User: The target is a PNPLA domain-containing protein from Actinomycetota: MNDAAVVDHSNSKKRAVVLGGGGPVGVAWELGLAAGLASGGIDLADADLIVGTSAGSIAGAMLAGGDDPAQLSSDIESIFQNSAGSSGATEVSQSGLAGFMEMIFDSGQLAADPVAAAAHLNKIGQYALDASTIAEEAFVNALASVFAGREWPEGFVCTAIDTANGEFQPWDSSSNVALERAIASSCSVPGVYPPITINGRRFMDGGARSGLNADLASGYDTVVVVSVTLLELPPGLEDERIGSYLAKERAVVEALNASGSKVELIVPDMEFLMISGMGLNLMDFTAIVASAEAGQKLGKAEAERIAAIW

The starting design is a 64-residue minibinder: EKDVTEEDIDKLNVPEGRKQFLKNLLDMVKELDPGKRELLKKLIRQIYFYFKNGLDKELFKAFF

Structure prediction before any mutation:
Amino acid sequence: MNDAAVVDHSNSKKRAVVLGGGGPVGVAWELGLAAGLASGGIDLADADLIVGTSAGSIAGAMLAGGDDPAQLSSDIESIFQNSAGSSGATEVSQSGLAGFMEMIFDSGQLAADPVAAAAHLNKIGQYALDASTIAEEAFVNALASVFAGREWPEGFVCTAIDTANGEFQPWDSSSNVALERAIASSCSVPGVYPPITINGRRFMDGGARSGLNADLASGYDTVVVVSVTLLELPPGLEDERIGSYLAKERAVVEALNASGSKVELIVPDMEFLMISGMGLNLMDFTAIVASAEAGQKLGKAEAERIAAIW
Amino acid sequence: EKDVTEEDIDKLNVPEGRKQFLKNLLDMVKELDPGKRELLKKLIRQIYFYFKNGLDKELFKAFF
Repeated sequence: MNDAAVVDHSNSKKRAVVLGGGGPVGVAWELGLAAGLASGGIDLADADLIVGTSAGSIAGAMLAGGDDPAQLSSDIESIFQNSAGSSGATEVSQSGLAGFMEMIFDSGQLAADPVAAAAHLNKIGQYALDASTIAEEAFVNALASVFAGREWPEGFVCTAIDTANGEFQPWDSSSNVALERAIASSCSVPGVYPPITINGRRFMDGGARSGLNADLASGYDTVVVVSVTLLELPPGLEDERIGSYLAKERAVVEALNASGSKVELIVPDMEFLMISGMGLNLMDFTAIVASAEAGQKLGKAEAERIAAIW
Repeated sequence: EKDVTEEDIDKLNVPEGRKQFLKNLLDMVKELDPGKRELLKKLIRQIYFYFKNGLDKELFKAFF
């Protein structure tokens, strides 16, 4: 018996799930979506890889950790109450967020220039370091109220960026980092939350690189990508700078298809767009129940489409 | 809360594409369940507020 019999993995399918950022509203929606998909026979926790960025790192860790998405969705208020009651993490600097988003939208026109893109990430890193925020350990402790004592989930990756040099840091089980600290680093929005110290280096939200970081799913047979925000400008809202940024995000998803992956993308439906205010309300903790419910309805509606490639 | 009308939209000092975007949302209100109608009307009022006050760029920062 030789290599031919051992190497044939044609019946072995590798699945990846990508969960994008989108504040507490995005967390609730993604957990609801997971519950809805599960009700239709699609358990996202069965994926071999779950990549989470920002809000997606919270949802992804819970799902990859084996938490029941139906229970998470029905308990969504309790989940946020435990973390919110331990810190000022619900206070969001609007000017800090606006400054970060300006730099994110500037990044789309740099997509073809790796040197300029790296320099721009360094600029975002400095912006994160200069910001006035809550204490780093207060933010970590808020995440610890949810994740304390949990082992690193199998197949879970969350994303962060080194503030000093713009280096991409996908955290995984081999990183030897406490789960809550890695998730805190993935959620540390420049200008809004403090950079997180890990092994003497300071890290910021993976959203500085991409709201999705879907390129981490390269090489997987099946990829389900979940974006909390639209990846195309609606007709009538054309804008060259934001359009360039969104095209950059779409290009990564298209590259997965072009390299042979079967990819499905889930984006907000009209119900969630109304609840999230198309993004205006992503930080609105009063909308988390409605967001989980909207996600659950969409997940149920999408289950057949996802099943076709799952 | 006052409902945004087509007349209100027509008076906005924004490109015609933005006016048409809001009008398309207004048309969708008629086709929704009553509970969802109020959510969409709220979104329309939020967008209208930004357009009326010349805050298009601030709105777009929130959308994406």

How does it sit?

Reply: The structures and effects on binding described here come from computation, not experiment. The binder's third helix lies along target Met274, Met278 and Leu280. Its fourth helix and terminal Phe64 reach target Phe105, Leu237 and Ile242, while Phe21, in its second helix, rests against the target loop at Pro234. Binder Lys36 and Lys61 form salt bridges with target Glu271 and Glu102, respectively. Throughout, residues numbered up to 64 are the binder's, and higher numbers are the target's.

User: What does L40E/L43T/L59F do?

Reply: The modelled interface deteriorates, so the starting design stays. In helix 3, Glu40 still meets Met274, but puts a charge against a nonpolar side chain. Thr43 hydrogen-bonds to the Met274 backbone while losing leucine's contact with Met278. In helix 4, Phe59 adds Leu237. Weaker hydrophobic packing along helix 3 may be the cost, though no substitution is isolated.

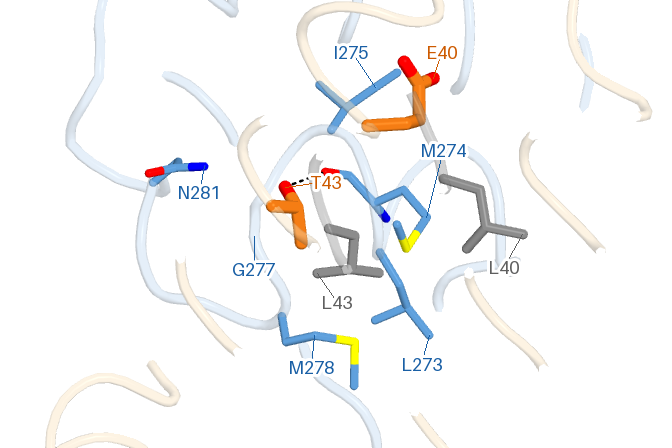
L43T and L40E near target Met274, Gly277 and Met278, with old side chains gray, new ones orange and target residues blue. Only one of the repeated predictions is pictured each time, with dashes for its possible hydrogen bonds; the text counts only contacts that most of the models share.

User: And K36W/A62T?

Reply: This candidate is much less likely to bind, by the model. Trp36 lies against Glu271 and Met274 but cannot keep lysine's salt bridge. Thr62 only grazes Leu280, where alanine sat snugly. Either loss could matter.

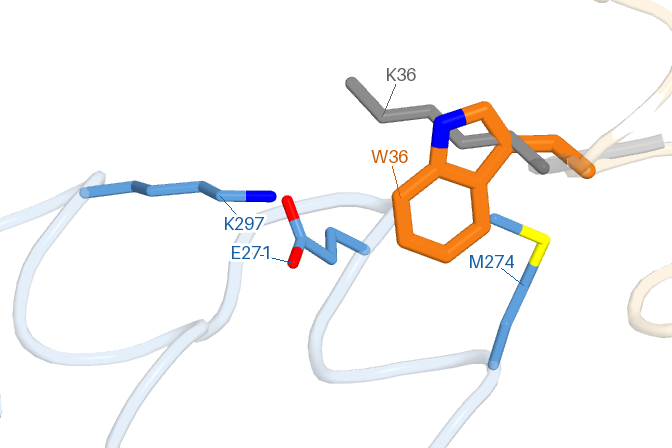
K36W beside target Glu271, Met274 and Lys297.

User: What about L40T alone?

Reply: The modelled interface deteriorates sharply, and no reliable pose emerges. Leu40 rested on Met274, and shorter, more polar threonine probably covers that methionine poorly. Its branching next to the backbone may also strain the helix.

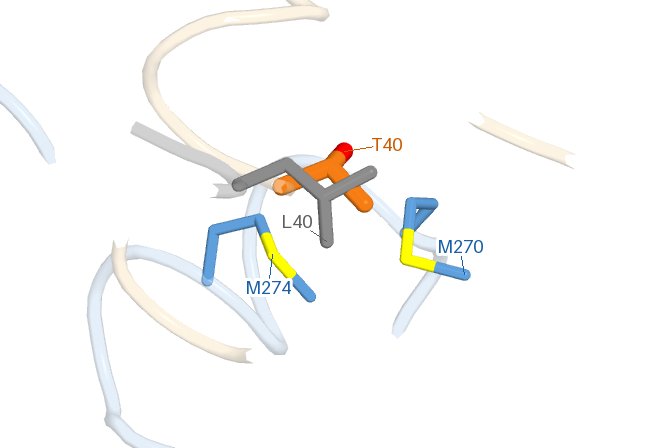
L40T with target Met270 and Met274.

User: How does K36R/L40V/F63L fare?

Reply: By the model, it is less likely to bind than the starting design. Arg36 keeps the Glu271 salt bridge but approaches the similarly charged Lys297. Val40 still touches Met274. Leu63, in helix 4, holds Met278 and Leu280 but loses Leu237, and Tyr50 and Ala62 come off Leu280. These conservative changes seem to loosen the packing together.

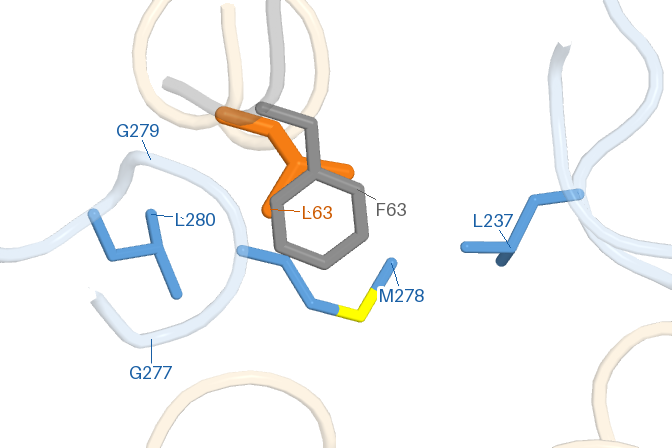
F63L among target Leu237, Met278 and Leu280.

User: What happens with R18H?

Reply: The modelled interface holds about steady, and the substitution is not kept. Arg18, in helix 2, only brushed the loop from Gly236 to Glu238. Histidine settles against Leu237, apparently to little effect.

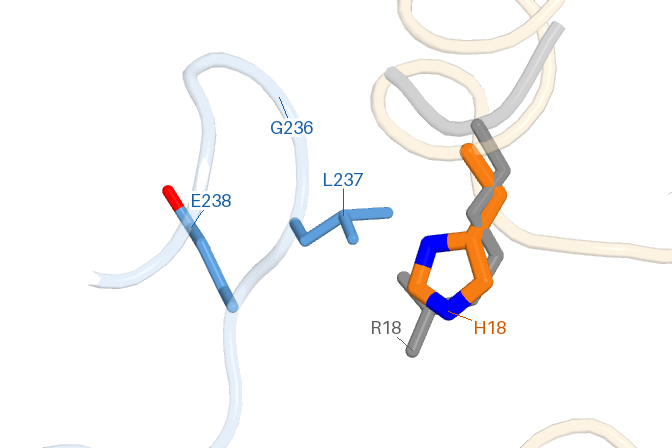
R18H beside target Gly236, Leu237 and Glu238.

User: And F21E/A62I?

Reply: Binding becomes far less likely, by the model, which finds no dependable pose. Phe21 lay against Pro234, Leu237 and Met278, a greasy patch that should suit glutamate poorly. Isoleucine also adds branched bulk where Ala62 met Leu280, so the blame cannot be assigned.

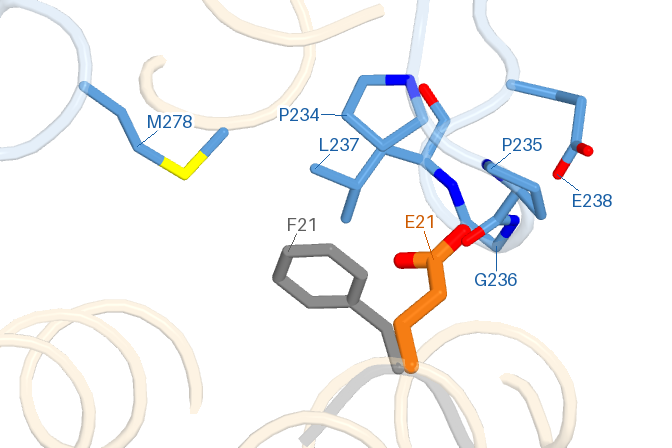
F21E, overlaid on the earlier design's pose, near target Pro234, Leu237 and Met278.

User: What does M28F change?

Reply: The candidate is about as likely to bind, by the model, and is not carried forward. Phenylalanine meets Met270 from helix 2 just as methionine did, suggesting that either hydrophobic side chain serves.

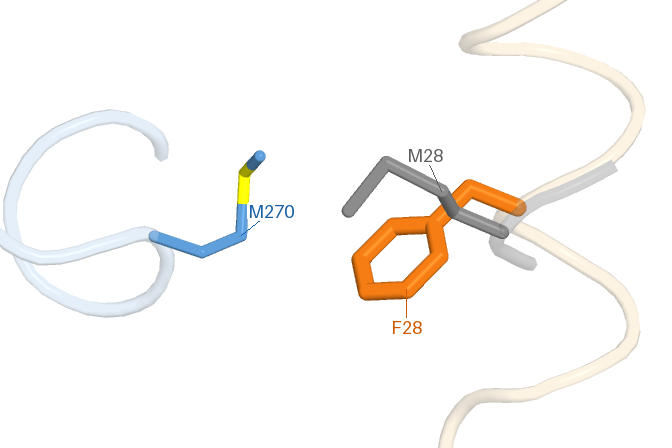
M28F next to target Met270.

User: How about F21V/Y50A/K61D?

Reply: The modelled interface deteriorates severely, leaving no trustworthy pose. Valine shrinks the side chain facing Pro234 and Leu237, alanine removes the ring that met Leu280, and aspartate puts a negative charge where lysine paired with Glu102. Each is a plausible liability.

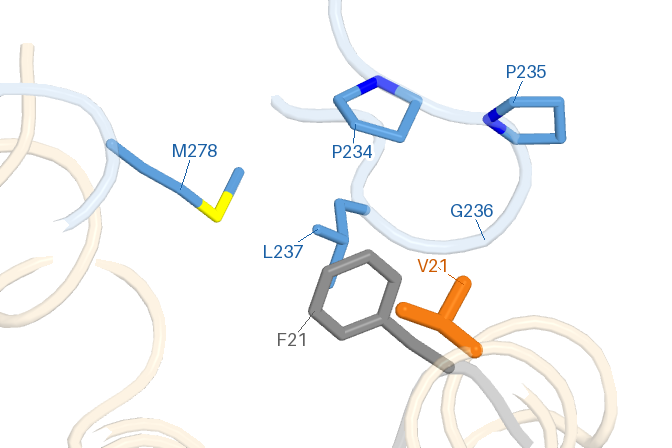
F21V with target Pro234, Leu237 and Met278.

User: And R18H/I47M/A62N?

Reply: This one is far less likely to bind, by the model, and its placement is uncertain. R18H alone was neutral, which points toward the other substitutions or the combination. Ile47, in helix 3, only skimmed Met278, while polar asparagine may be a poor replacement for alanine against Leu280.

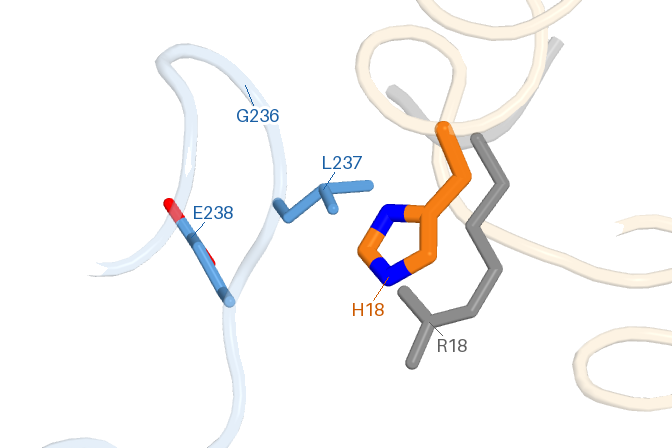
R18H near target Gly236, Leu237 and Glu238.

User: What does L32Y do?

Reply: The modelled interface improves, making this the best design so far. From the loop before helix 3, tyrosine touches Met274 as leucine did. Aromatic rings often pair well with methionine, but the contacts show no clear reason for the gain.

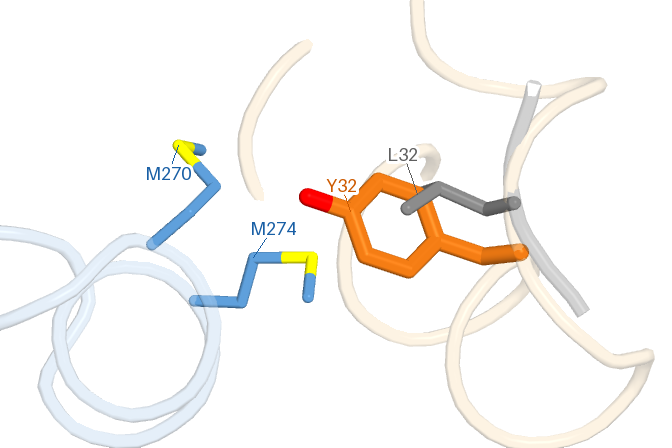
L32Y beside target Met270 and Met274.

User: With Tyr32 in place, what about F21Y/F64Y?

Reply: It is less likely to bind, by the model, than the best design so far. Tyr21 retains phenylalanine's partners. Tyr64 keeps Phe105 but loses Leu230, Leu233, Ile242 and Leu246, perhaps because its hydroxyl fits badly among them. An effect from Tyr21 cannot be excluded.

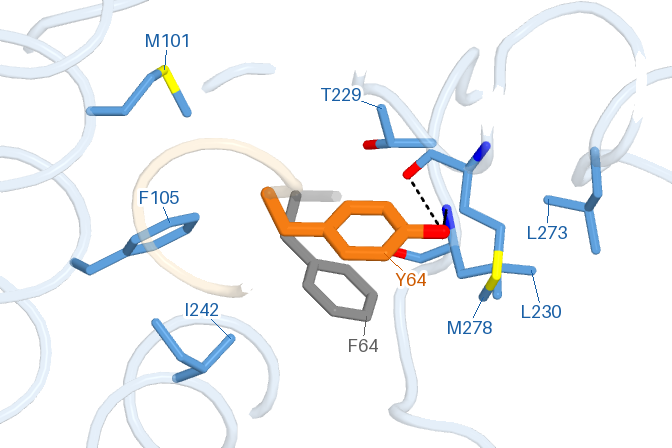
F64Y near target Phe105, Leu230 and Ile242.

User: And F60L/K61M/F64Q?

Reply: The modelled interface improves, and all three substitutions join Tyr32 in the best design so far. Leu60 keeps Leu237 and Asp239 but loses Ile242. Met61 gives up the salt bridge while still lying against Glu102 and Phe105. Gln64 retains only Phe105 and Leu246, so lost packing at that position is not enough to explain the previous outcome. Elsewhere, Arg18 gains contact with Leu237 and a hydrogen bond to the Glu238 backbone. That may help, but the gain belongs to the set.

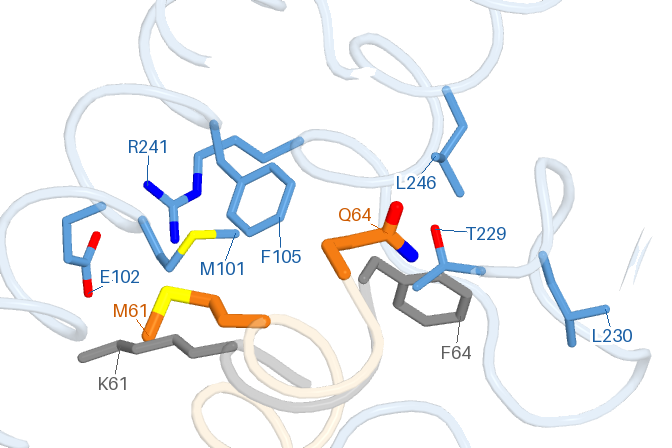
F64Q and K61M with target Glu102, Phe105 and Leu246.

User: How does L40Y/F63S compare?

Reply: The modelled interface deteriorates markedly. Tyr40 still meets Met274, but Tyr32 and Lys36 lose contact with it, possibly displaced by the larger ring. Ser63 makes a backbone hydrogen bond with Met278 yet no longer reaches Leu237 or Leu280, and is probably too small for this hydrophobic site.

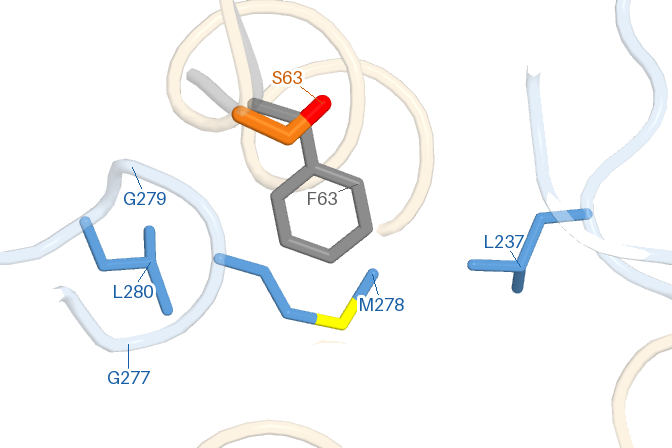
F63S among target Leu237, Met278 and Leu280.

User: What about R18Q/L40A?

Reply: By the model, this candidate is much less likely to bind. Gln18 stays against Leu237 but loses arginine's hydrogen bonds to the Gly236 and Glu238 backbone. Ala40 hardly reaches Met274. That fits the earlier cost of shortening Leu40, though both changes may contribute.

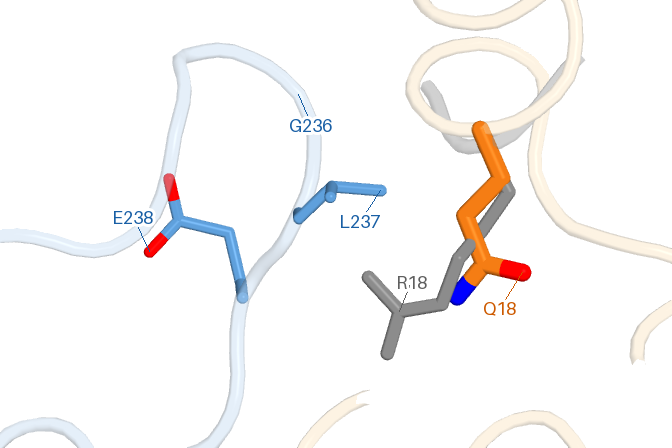
R18Q beside target Gly236, Leu237 and Glu238.

User: And L59F/F63M?

Reply: The pair is more likely to bind, by the model, and is carried into the best design so far. Phe59 extends beyond leucine's partner, Leu280, to Leu237 and Met278. Flexible Met63 gives up Leu280 but gains Leu233 and Pro234. Binder Lys57 now pairs with Asp239, and Gln64 hydrogen-bonds to Thr229 and the Leu230 backbone. The two new side chains appear to share the hydrophobic surface well. L59F also appeared in an unfavorable combination, so its own effect is unresolved.

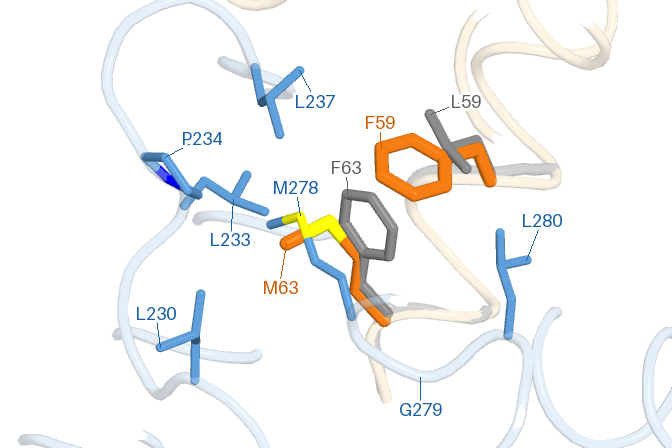
F63M and L59F with target Leu233, Pro234, Leu237, Met278 and Leu280.

User: What does A62F do?

Reply: The modelled interface is essentially unchanged, so Ala62 stays. Phenylalanine keeps Leu280 and adds Leu97 and Ala98, but Met63 loses Leu233 and Gln64 loses its hydrogen bonds, which may cancel the benefit. Bulk alone therefore seems not to explain the earlier results at position 62.

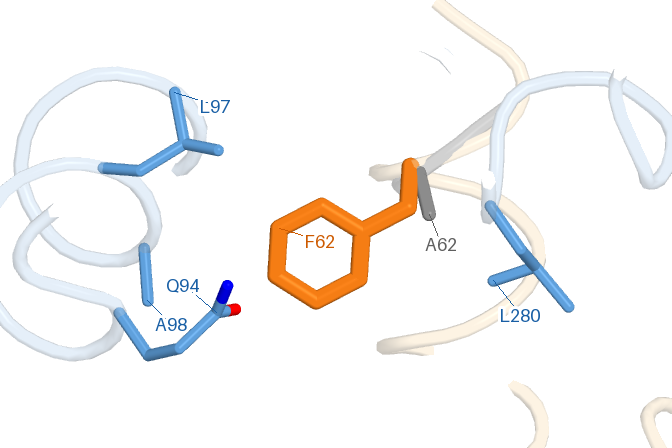
A62F near target Leu97, Ala98 and Leu280.

User: Which design is best overall, and what does this target want?

Reply: The best carries L32Y/L59F/F60L/K61M/F63M/F64Q. By the model, it is far more likely to bind than the start, and its interface is predicted with confidence: EKDVTEEDIDKLNVPEGRKQFLKNLLDMVKEYDPGKRELLKKLIRQIYFYFKNGLDKEFLMAMQ

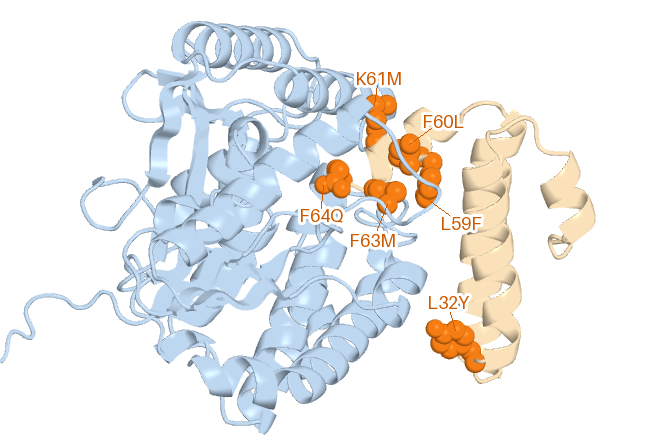
The whole final complex, with the target pale blue, the binder pale orange and side chains that differ from the start as orange spheres.

The predictions favor hydrophobic coverage of target Leu237, Met274, Met278 and Leu280. Around Met274, they favor leucine at binder positions 40 and 43 and tyrosine at 32. Every candidate replacing Leu40 fares worse, although only threonine is tested alone. For the target's loops, they favor phenylalanine at 21 and the pairing of Phe59 with Met63, while Leu60, Met61 and Gln64 are supported as a group.

At the edges, the favored design has Arg18 hydrogen-bonding to the target backbone, Lys36 paired with Glu271 and Lys57 with Asp239. Position 28 tolerates methionine or phenylalanine, and position 62 alanine or phenylalanine. The predictions argue against small or charged side chains at 21, 40 and 63, and against threonine, isoleucine or asparagine at 62, though most of that evidence comes from combined substitutions.